How a small helical binder meets a hydrogenase expression/formation protein: a residue-by-residue walk

Our target is a hydrogenase expression/formation protein from Oceanospirillaceae, possibly one domain of it, and our binder is a minibinder of 83 residues.

The target's sequence is: MMSFIQEQPLAFIEHPLIQRLLVESDYPLLNTYQDLDQLAAASEFQVLLFGEQPHRFPETLDIAVVLPELLEGLRAQGVDIRGAVVSTEIEKVWQKRYGFREWPTLVFLKRGGYLGQISRIQNWDDYLRQIPVILAKTPVADPGGDIPLANLSN

The starting binder's sequence is: SDYARLFRRWMREEGQTQMVQGQFRHFATLFEEFAKARRKFESGEISEAVFEEIMRDLRGTLARLAQNFPNVFMRWAERVRAQ

Structure prediction before any mutation:
Amino acid sequence: MMSFIQEQPLAFIEHPLIQRLLVESDYPLLNTYQDLDQLAAASEFQVLLFGEQPHRFPETLDIAVVLPELLEGLRAQGVDIRGAVVSTEIEKVWQKRYGFREWPTLVFLKRGGYLGQISRIQNWDDYLRQIPVILAKTPVADPGGDIPLANLSN
Amino acid sequence: SDYARLFRRWMREEGQTQMVQGQFRHFATLFEEFAKARRKFESGEISEAVFEEIMRDLRGTLARLAQNFPNVFMRWAERVRAQ
């Protein structure tokens, strides 16, 4: 069967590195608040990947390669943490909810409550330093209102 | 909470090994995707335009990750050559 060959850049979810997250790492694709609620009920910690389009933000692909190894390392230490991919269809709404301005961004939640975020690709050592600090925080209301956005990025 | 303590223990006891293994897996992942894209192009599953886009993206990611992890990349490349 010949697939239609698009004349435009691959969509975010069609990219092979994103497909690895969805299919091989079994990250859910979040389209709705109900999807987020289901994820939050399934694990103590959640990490949401906001990637935009890879042709605009190539570092999204870098995070797609790095994130599964980071989370597997954390799970090996007993951390109940799961990743998810945010669909481009709801990304702008949730980008306002979490108040970040750079892509890619990882948003960290505890049972759906906001812990913090990391924008842009980081060195491996920097992830290993930043993530445990975020996970140790007390969840707060979403930062899109009065809550400061810079718990980790600054 | 106890997560900061668990992480520090992991770094002291297993982190070097996991960090190296995870970084090697980054490059292995990219080369798996290079090979997969080539097979799909040769079979006609994807067009030349899509193939070139994927290759460009994978090369870009490889270059950026190798730049951020130069010692790990060099050790991985040495391991592959020493077949």
């Amino acid at each position: 069967m010949m697939s239609f060959i698009q004349e435009q850049p691959l969509a975010f979810i069609e990219h092979p590195l994103i497909q690895r997250l969805l299919v091989e790492s079994d990250y859910p694709l979040l389209n709705t608040y109900q999807d987020l609620d289901q994820l939050a009920a399934a694990s103590e910690f959640q990490v949401l990947l906001f990637g935009e389009q890879p042709h605009r933000f190539p570092e999204t692909l870098d995070i797609a390669v790095v994130l599964p190894e980071l989370l597997e390392g954390l799970r090996a230490q007993g951390v109940d943490i799961r990743g998810a991919v945010v669909s481009t269809e709801i990304e702008k709404v949730w980008q306002k909810r979490y108040g970040f301005r750079e892509w890619p961004t990882l948003v960290f939640l505890k049972r759906g409550g906001y812990l913090g975020q990391i924008s842009r690709i980081q060195n491996w050592d920097d992830y290993l330093r930043q993530i445990p600090v975020i996970l140790a925080k007390t969840p707060v209301a979403d930062p899109g209102g009065d809550i400061p956005l810079a718990n980790l990025s600054n | 909470s106890d997560y900061a303590r668990l992480f520090r223990r992991w770094m002291r006891e297993e982190g070097q090994t996991q960090m190296v293994q995870g970084q090697f897996r980054h490059f292995a992942t990219l080369f798996e995707e290079f090979a997969k894209a080539r097979r799909k192009f040769e079979s006609g599953e994807i067009s030349e335009a899509v193939f070139e886009e994927i290759m460009r993206d994978l090369r870009g990611t490889l270059a950026r990750l190798a730049q951020n992890f130069p010692n790990v990349f060099m050790r991985w490349a040495e391991r592959v050559r020493a077949q």

Nothing here was measured in a lab: the structures are computed, and every effect is called from a structure prediction model's own confidence in the interface.

The first variant carries Gln18Arg/Glu33Gln/Glu53Leu. Introducing these three mutations is predicted to lower binding to the target, so the starting design remains the current lead. In that lead, Gln18 on helix 2 rests on the target's Gly73, Glu33 on the same helix forms a salt bridge with Arg20, and Glu53 on helix 3 hydrogen-bonds to the backbone of Leu10. In the variant, Arg18 and Leu53 have only marginal contacts, and Gln33 leans on Leu17 instead. A likely reason is lost polar pairing, since glutamine has no charge to offer Arg20 and leucine's side chain cannot hydrogen-bond. The three changes came together, so none can be blamed alone.

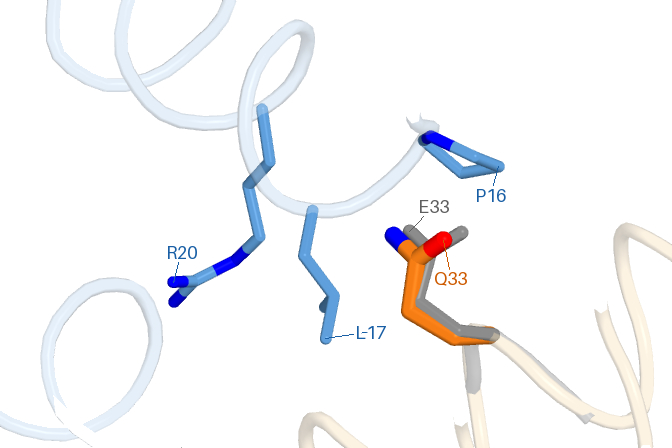
Close-up of Glu33Gln, with the old side chain in gray, the new one in orange and the target's Pro16, Leu17 and Arg20 in blue. Dashes in these pictures mark polar contacts in a single prediction; the description keeps to bonds found in a majority of the models.

Next comes Ala4Leu/Phe7Glu/Ile54Leu. If these mutations were made, binding of this binder to the target would probably be untouched, and the current lead stays. Position 4, on helix 1, has no steady contact either way. Phe7, also on helix 1, touches the target's Pro132, and Glu7 gives that up. On helix 3, Leu54 still sits against Leu10 and Pro16 and also reaches His15. Leucine and isoleucine are similar in size and equally greasy, which probably explains why this spot accepts the swap.

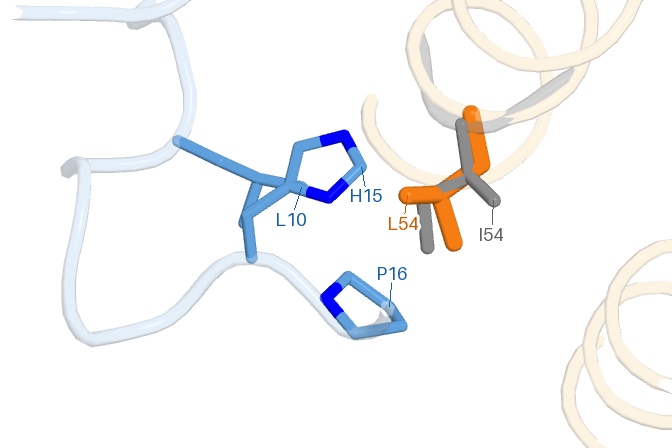
Close-up of Ile54Leu, with the target's Leu10, His15 and Pro16.

Now a single mutation on helix 1, Leu6Thr. Binding to the target under Leu6Thr is predicted to be preserved, with no gain to carry forward. Neither the leucine nor the smaller, more polar threonine makes a steady contact with the target, so the interface has little reason to notice.

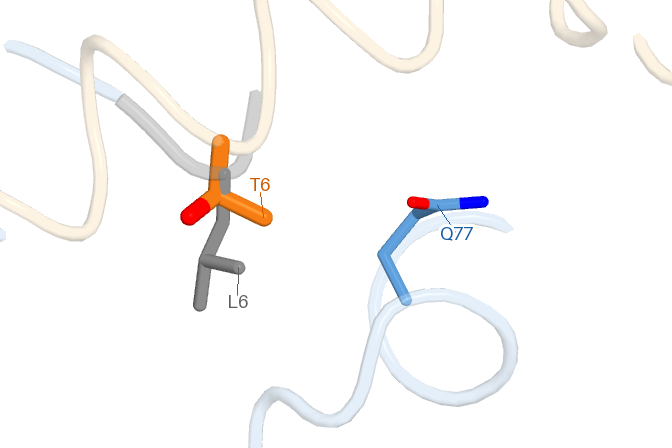
Close-up of Leu6Thr, with the target's Gln77.

We move to helix 2 and Arg25Met. Introducing Arg25Met will, by prediction, leave binding to the target intact, and the current lead is kept. Arg25 lies against the target's Glu69 and forms a salt bridge with it. Met25 loses the charge pair but still lies against Glu69, and nearby Gln18 lets go of Gly73. Methionine is long and flexible, so the contact it retains may make up for the missing charge.

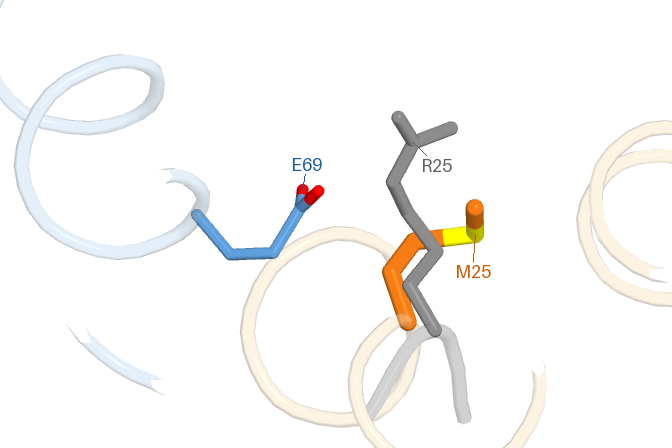
Close-up of Arg25Met, with the target's Glu69.

At the very start of the chain, in a loop, we try Ser1Ala. If Ser1Ala were made, binding of this binder to the target would probably be untouched, and the lead does not change. Neither residue has a steady contact with the target. This is a small change away from the interface.

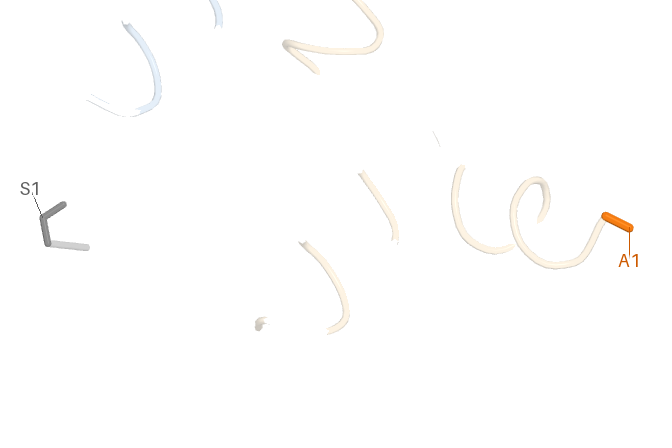
Close-up of Ser1Ala, with the old binder laid onto the new pose and no target residue close enough to be drawn.

Gln18Arg was part of the first variant, and here it stands alone. Binding to the target under Gln18Arg is predicted to be preserved, and the current lead stays. Gln18 rests on the target's Gly73, while Arg18 finds no steady partner. Glycine has no side chain to grip, so that contact is probably worth little. On its own, then, this mutation does not reproduce the drop seen with the first variant.

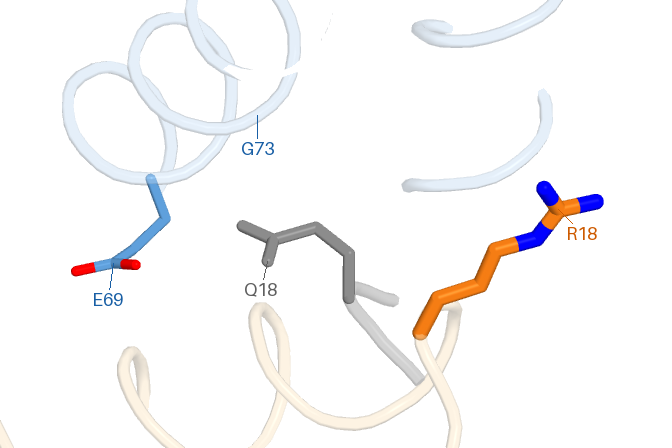
Close-up of Gln18Arg, with the target's Glu69 and Gly73.

The next variant combines Asp2Glu/His26Ser/Glu53Gln. Introducing them is predicted to raise binding to the target, and this variant becomes the current lead. Position 2 has no steady contact before or after. On helix 2, His26 lies against the target's Val65, Val66, Glu69 and Trp124, and the smaller Ser26 only grazes them, while Thr29 now reaches Val65 and Phe69 reaches Val66. On helix 3, Gln53 stays against Pro9 and Leu10 and hydrogen-bonds to the backbone of both Gln8 and Leu10. Glutamine may suit this loop because it remains polar without carrying a charge. The credit still belongs to the set, not to any one member.

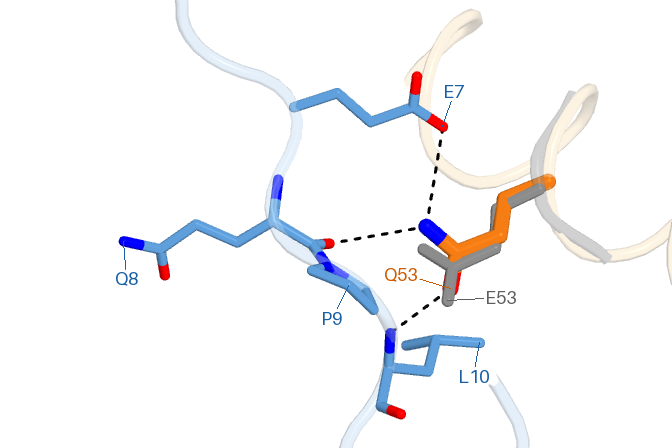
Close-up of Glu53Gln, with the target's Glu7, Gln8, Pro9 and Leu10.

On this new background we test Gln23Met, in the middle of helix 2. If Gln23Met were made, binding of this binder to the target would probably be untouched, and the lead holds. Both Gln23 and Met23 lie against the target's Trp124. Thr29 loses Val65 and Phe69 loses Val66, with no predicted penalty. The broad face of a tryptophan can plausibly accept either side chain.

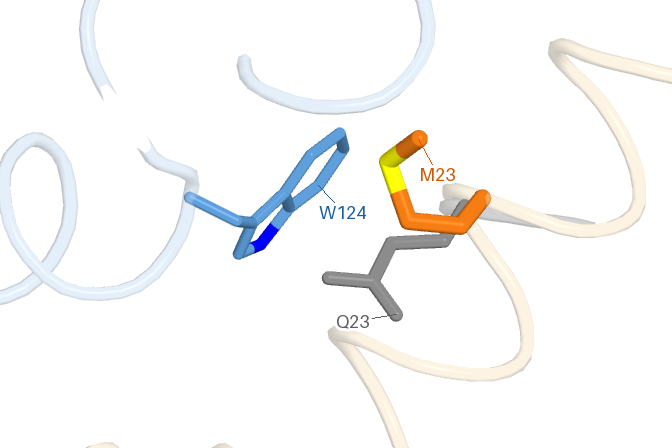
Close-up of Gln23Met, with the target's Trp124.

Back to helix 3, with Ile54Phe. Binding to the target under Ile54Phe is predicted to be impaired, so the current lead stays. Phe54 still touches Leu10 and Pro16, just as Ile54 does, but neighbouring Gln53 loses its hydrogen bond to the backbone of Leu10. Phenylalanine is the bulkier residue, and it may be crowding that polar link out.

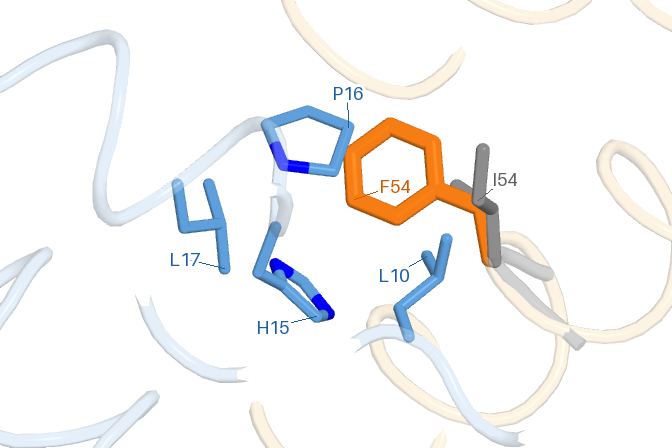
Close-up of Ile54Phe, with the target's Leu10, His15, Pro16 and Leu17.

Now Gly15Gln/Asp57Gln/Arg64Lys. Introducing these three is predicted to lower binding to the target by a large margin, and the lead is retained. In the lead, Gly15 sits in a loop near Gln77. On helix 3, Asp57 hydrogen-bonds to His15, and Arg64 pairs with Asp62 and hydrogen-bonds to the backbone of Pro58. For the variant, the model cannot place the binder reliably, so there are no new contacts to interpret. Lysine keeps arginine's positive charge, so lost charge at position 64 is not an obvious explanation, and the culprit remains open.

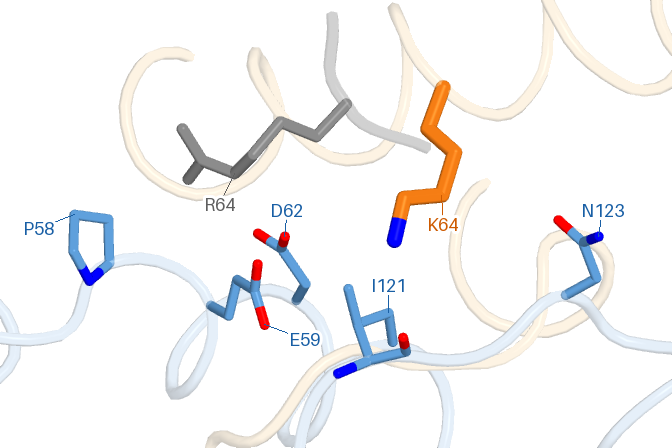
Close-up of Arg64Lys, with the variant laid onto the earlier design's pose and the target's Pro58, Glu59, Asp62, Ile121 and Asn123.

Near the end of helix 3 we try Pro70Phe. If Pro70Phe were made, binding of this binder to the target would probably be improved, and this variant becomes the current lead. Neither Pro70 nor Phe70 has a steady contact with the target; the changes are around it. Asn71 gains a hydrogen bond to Asn123, Leu65 reaches Ile121 and Met19 reaches Asp125, while Phe69 gives up Val66 and Trp124. Proline restricts a helix's backbone, so removing it may let this stretch settle differently, though the contacts do not prove that.

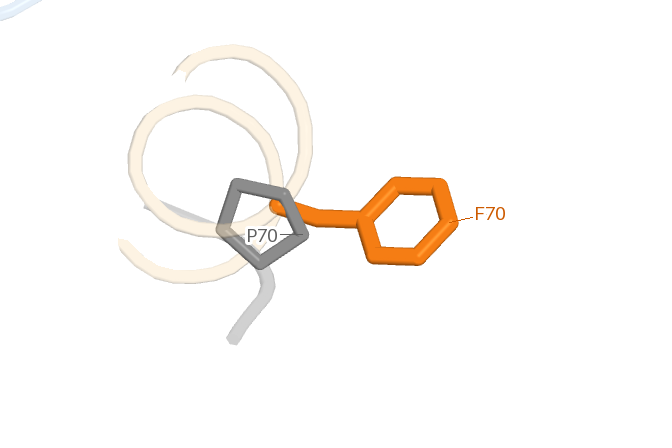
Close-up of Pro70Phe, with no target residue close enough to be drawn.

The next variant holds Glu33Lys/Ala49Leu/Arg64Pro. Binding to the target under these mutations is predicted to be badly impaired, and the lead stays. In the lead, Glu33 pairs with the target's Arg20, Arg64 pairs with Asp62, and Ala49 on helix 3 sits near Glu7. Again the model finds no dependable placement for the variant. Both Lys33 and Pro64 forfeit a salt bridge, which may contribute, but the three effects cannot be separated.

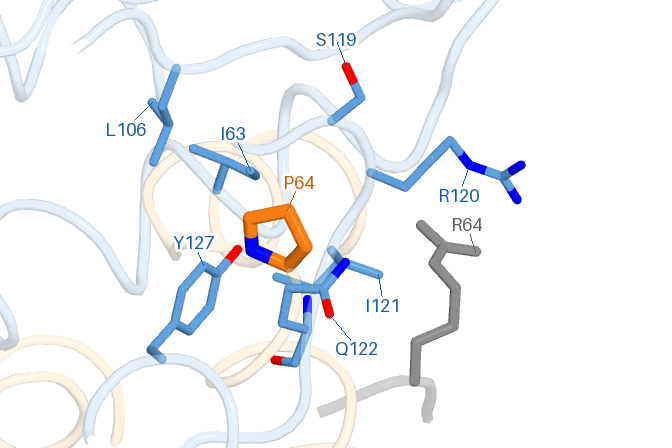
Close-up of Arg64Pro, with the variant laid onto the earlier design's pose and the target's Ile63, Leu106, Ser119, Arg120, Ile121, Gln122 and Tyr127.

On helix 2 we make Lys36Arg. Introducing Lys36Arg will, by prediction, leave binding to the target intact, and the current lead is unchanged. Lys36 pairs with the target's Glu24 while sitting close to the like-charged Arg20, and Arg36 does exactly the same. The positive charge is conserved, which probably accounts for the result. Asn68 also gains a hydrogen bond to the backbone of Gln122, without a predicted benefit.

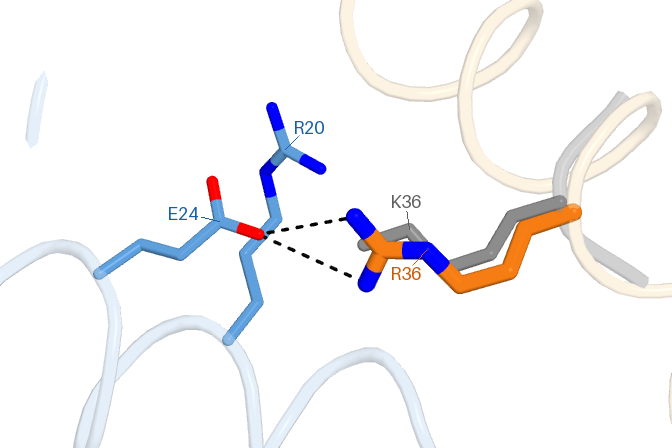
Close-up of Lys36Arg, with the target's Arg20 and Glu24.

Next is Gly22Val/Glu33Ser/Gln53Leu. If these mutations were made, binding of this binder to the target would probably be compromised, and the lead stays. Val22 on helix 2 gains contact with Glu69 and Trp124. Ser33, however, loses the salt bridge with Arg20, and Leu53 loses the hydrogen bond to the backbone of Leu10. Those lost polar links may outweigh the gain, but the changes came as a set.

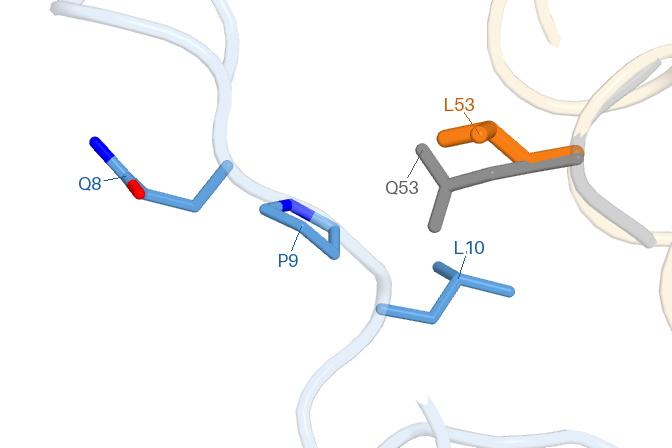
Close-up of Gln53Leu, with the target's Gln8, Pro9 and Leu10.

We return to position 23 with Gln23His. Binding to the target under Gln23His is predicted to be preserved, with the lead unchanged. His23 still lies against the target's Trp124, as an aromatic ring plausibly can. Leu30 gains Leu17, and Leu65 loses Ile121.

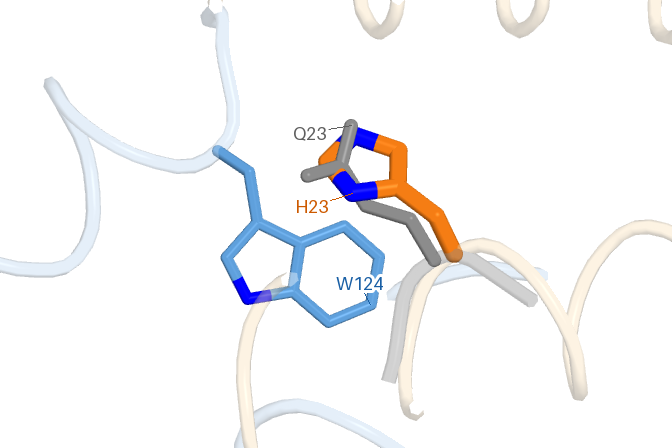
Close-up of Gln23His, with the target's Trp124.

Gln23Met now gets a second hearing, this time alongside Phe70. Introducing it is again predicted to leave binding to the target intact, and the lead stays. Met23 keeps its place on Trp124, Arg75 touches Asn123, and Leu65 loses Ile121. The flat tryptophan seems as accommodating on this background as on the earlier one.

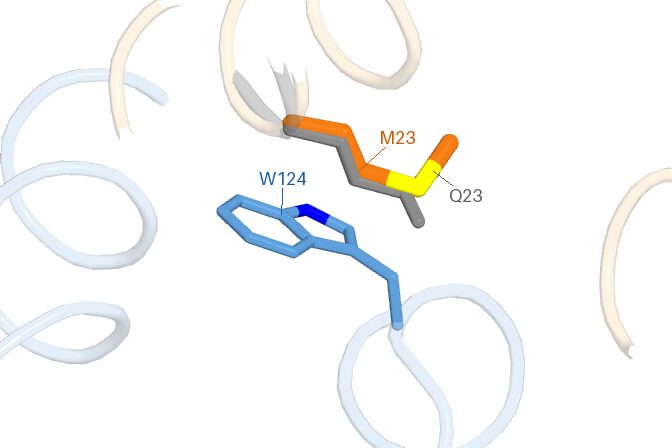
Close-up of Gln23Met on the later background, with the target's Trp124.

The last variant changes helix 3 at Asp57Ser/Leu58Ala/Thr61Arg. If these mutations were made, binding of this binder to the target would probably be severely compromised, so the current lead stands. Ser57 keeps the hydrogen bond to His15 but loses its contact with Leu61. Ala58 no longer reaches Leu17. Arg61 does gain a salt bridge with Asp62, yet that does not rescue the variant. The shortened greasy side chain at 58 is a plausible weak point, though no single mutation was isolated.

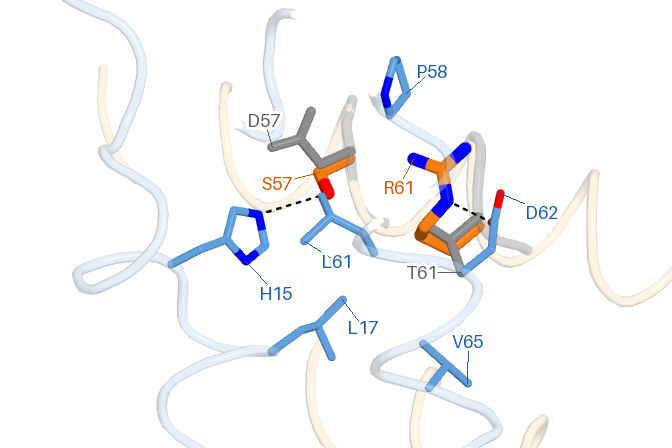
Close-up of Thr61Arg and Asp57Ser, with the target's His15, Leu17, Pro58, Leu61, Asp62 and Val65.

The overall best is therefore the Pro70Phe variant, which also carries Asp2Glu, His26Ser and Glu53Gln. It is predicted to bind far better than the starting design, in a confidently modelled pose.

The final binder's sequence is: SEYARLFRRWMREEGQTQMVQGQFRSFATLFEEFAKARRKFESGEISEAVFEQIMRDLRGTLARLAQNFFNVFMRWAERVRAQ

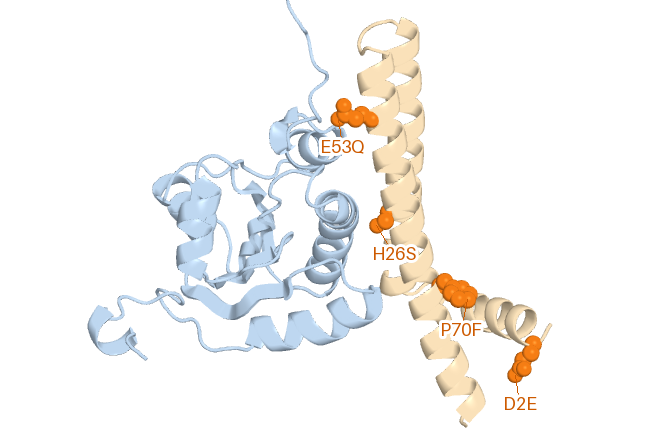
The whole final complex, with the target in pale blue, the binder in pale orange and the side chains that differ from the start shown as orange spheres.

So what does this target want from a binder? The predictions favor two helices, 2 and 3, carrying the interface. On helix 2, keep an acid at 33 facing the target's Arg20; every variant without it fares worse, though always in company. Keep a positive charge at 36 for Glu24. Positions 23 and 25 are more forgiving: glutamine, methionine or histidine can cover Trp124, and methionine can stand in for arginine beside Glu69.

On helix 3, the predictions favor a polar side chain at 53 for the backbone of Leu10, with glutamine in the best design and leucine present only in weaker sets. At 54, use isoleucine or leucine against Leu10 and Pro16, and avoid phenylalanine. Keep Asp57 for His15, Leu58 for Leu17, Thr61 for Asp62 and Arg64 for Asp62, with the caution that these were only ever changed in groups. At 70, phenylalanine is favored over proline even though it does not touch the target, a reminder that a residue can matter through its neighbours.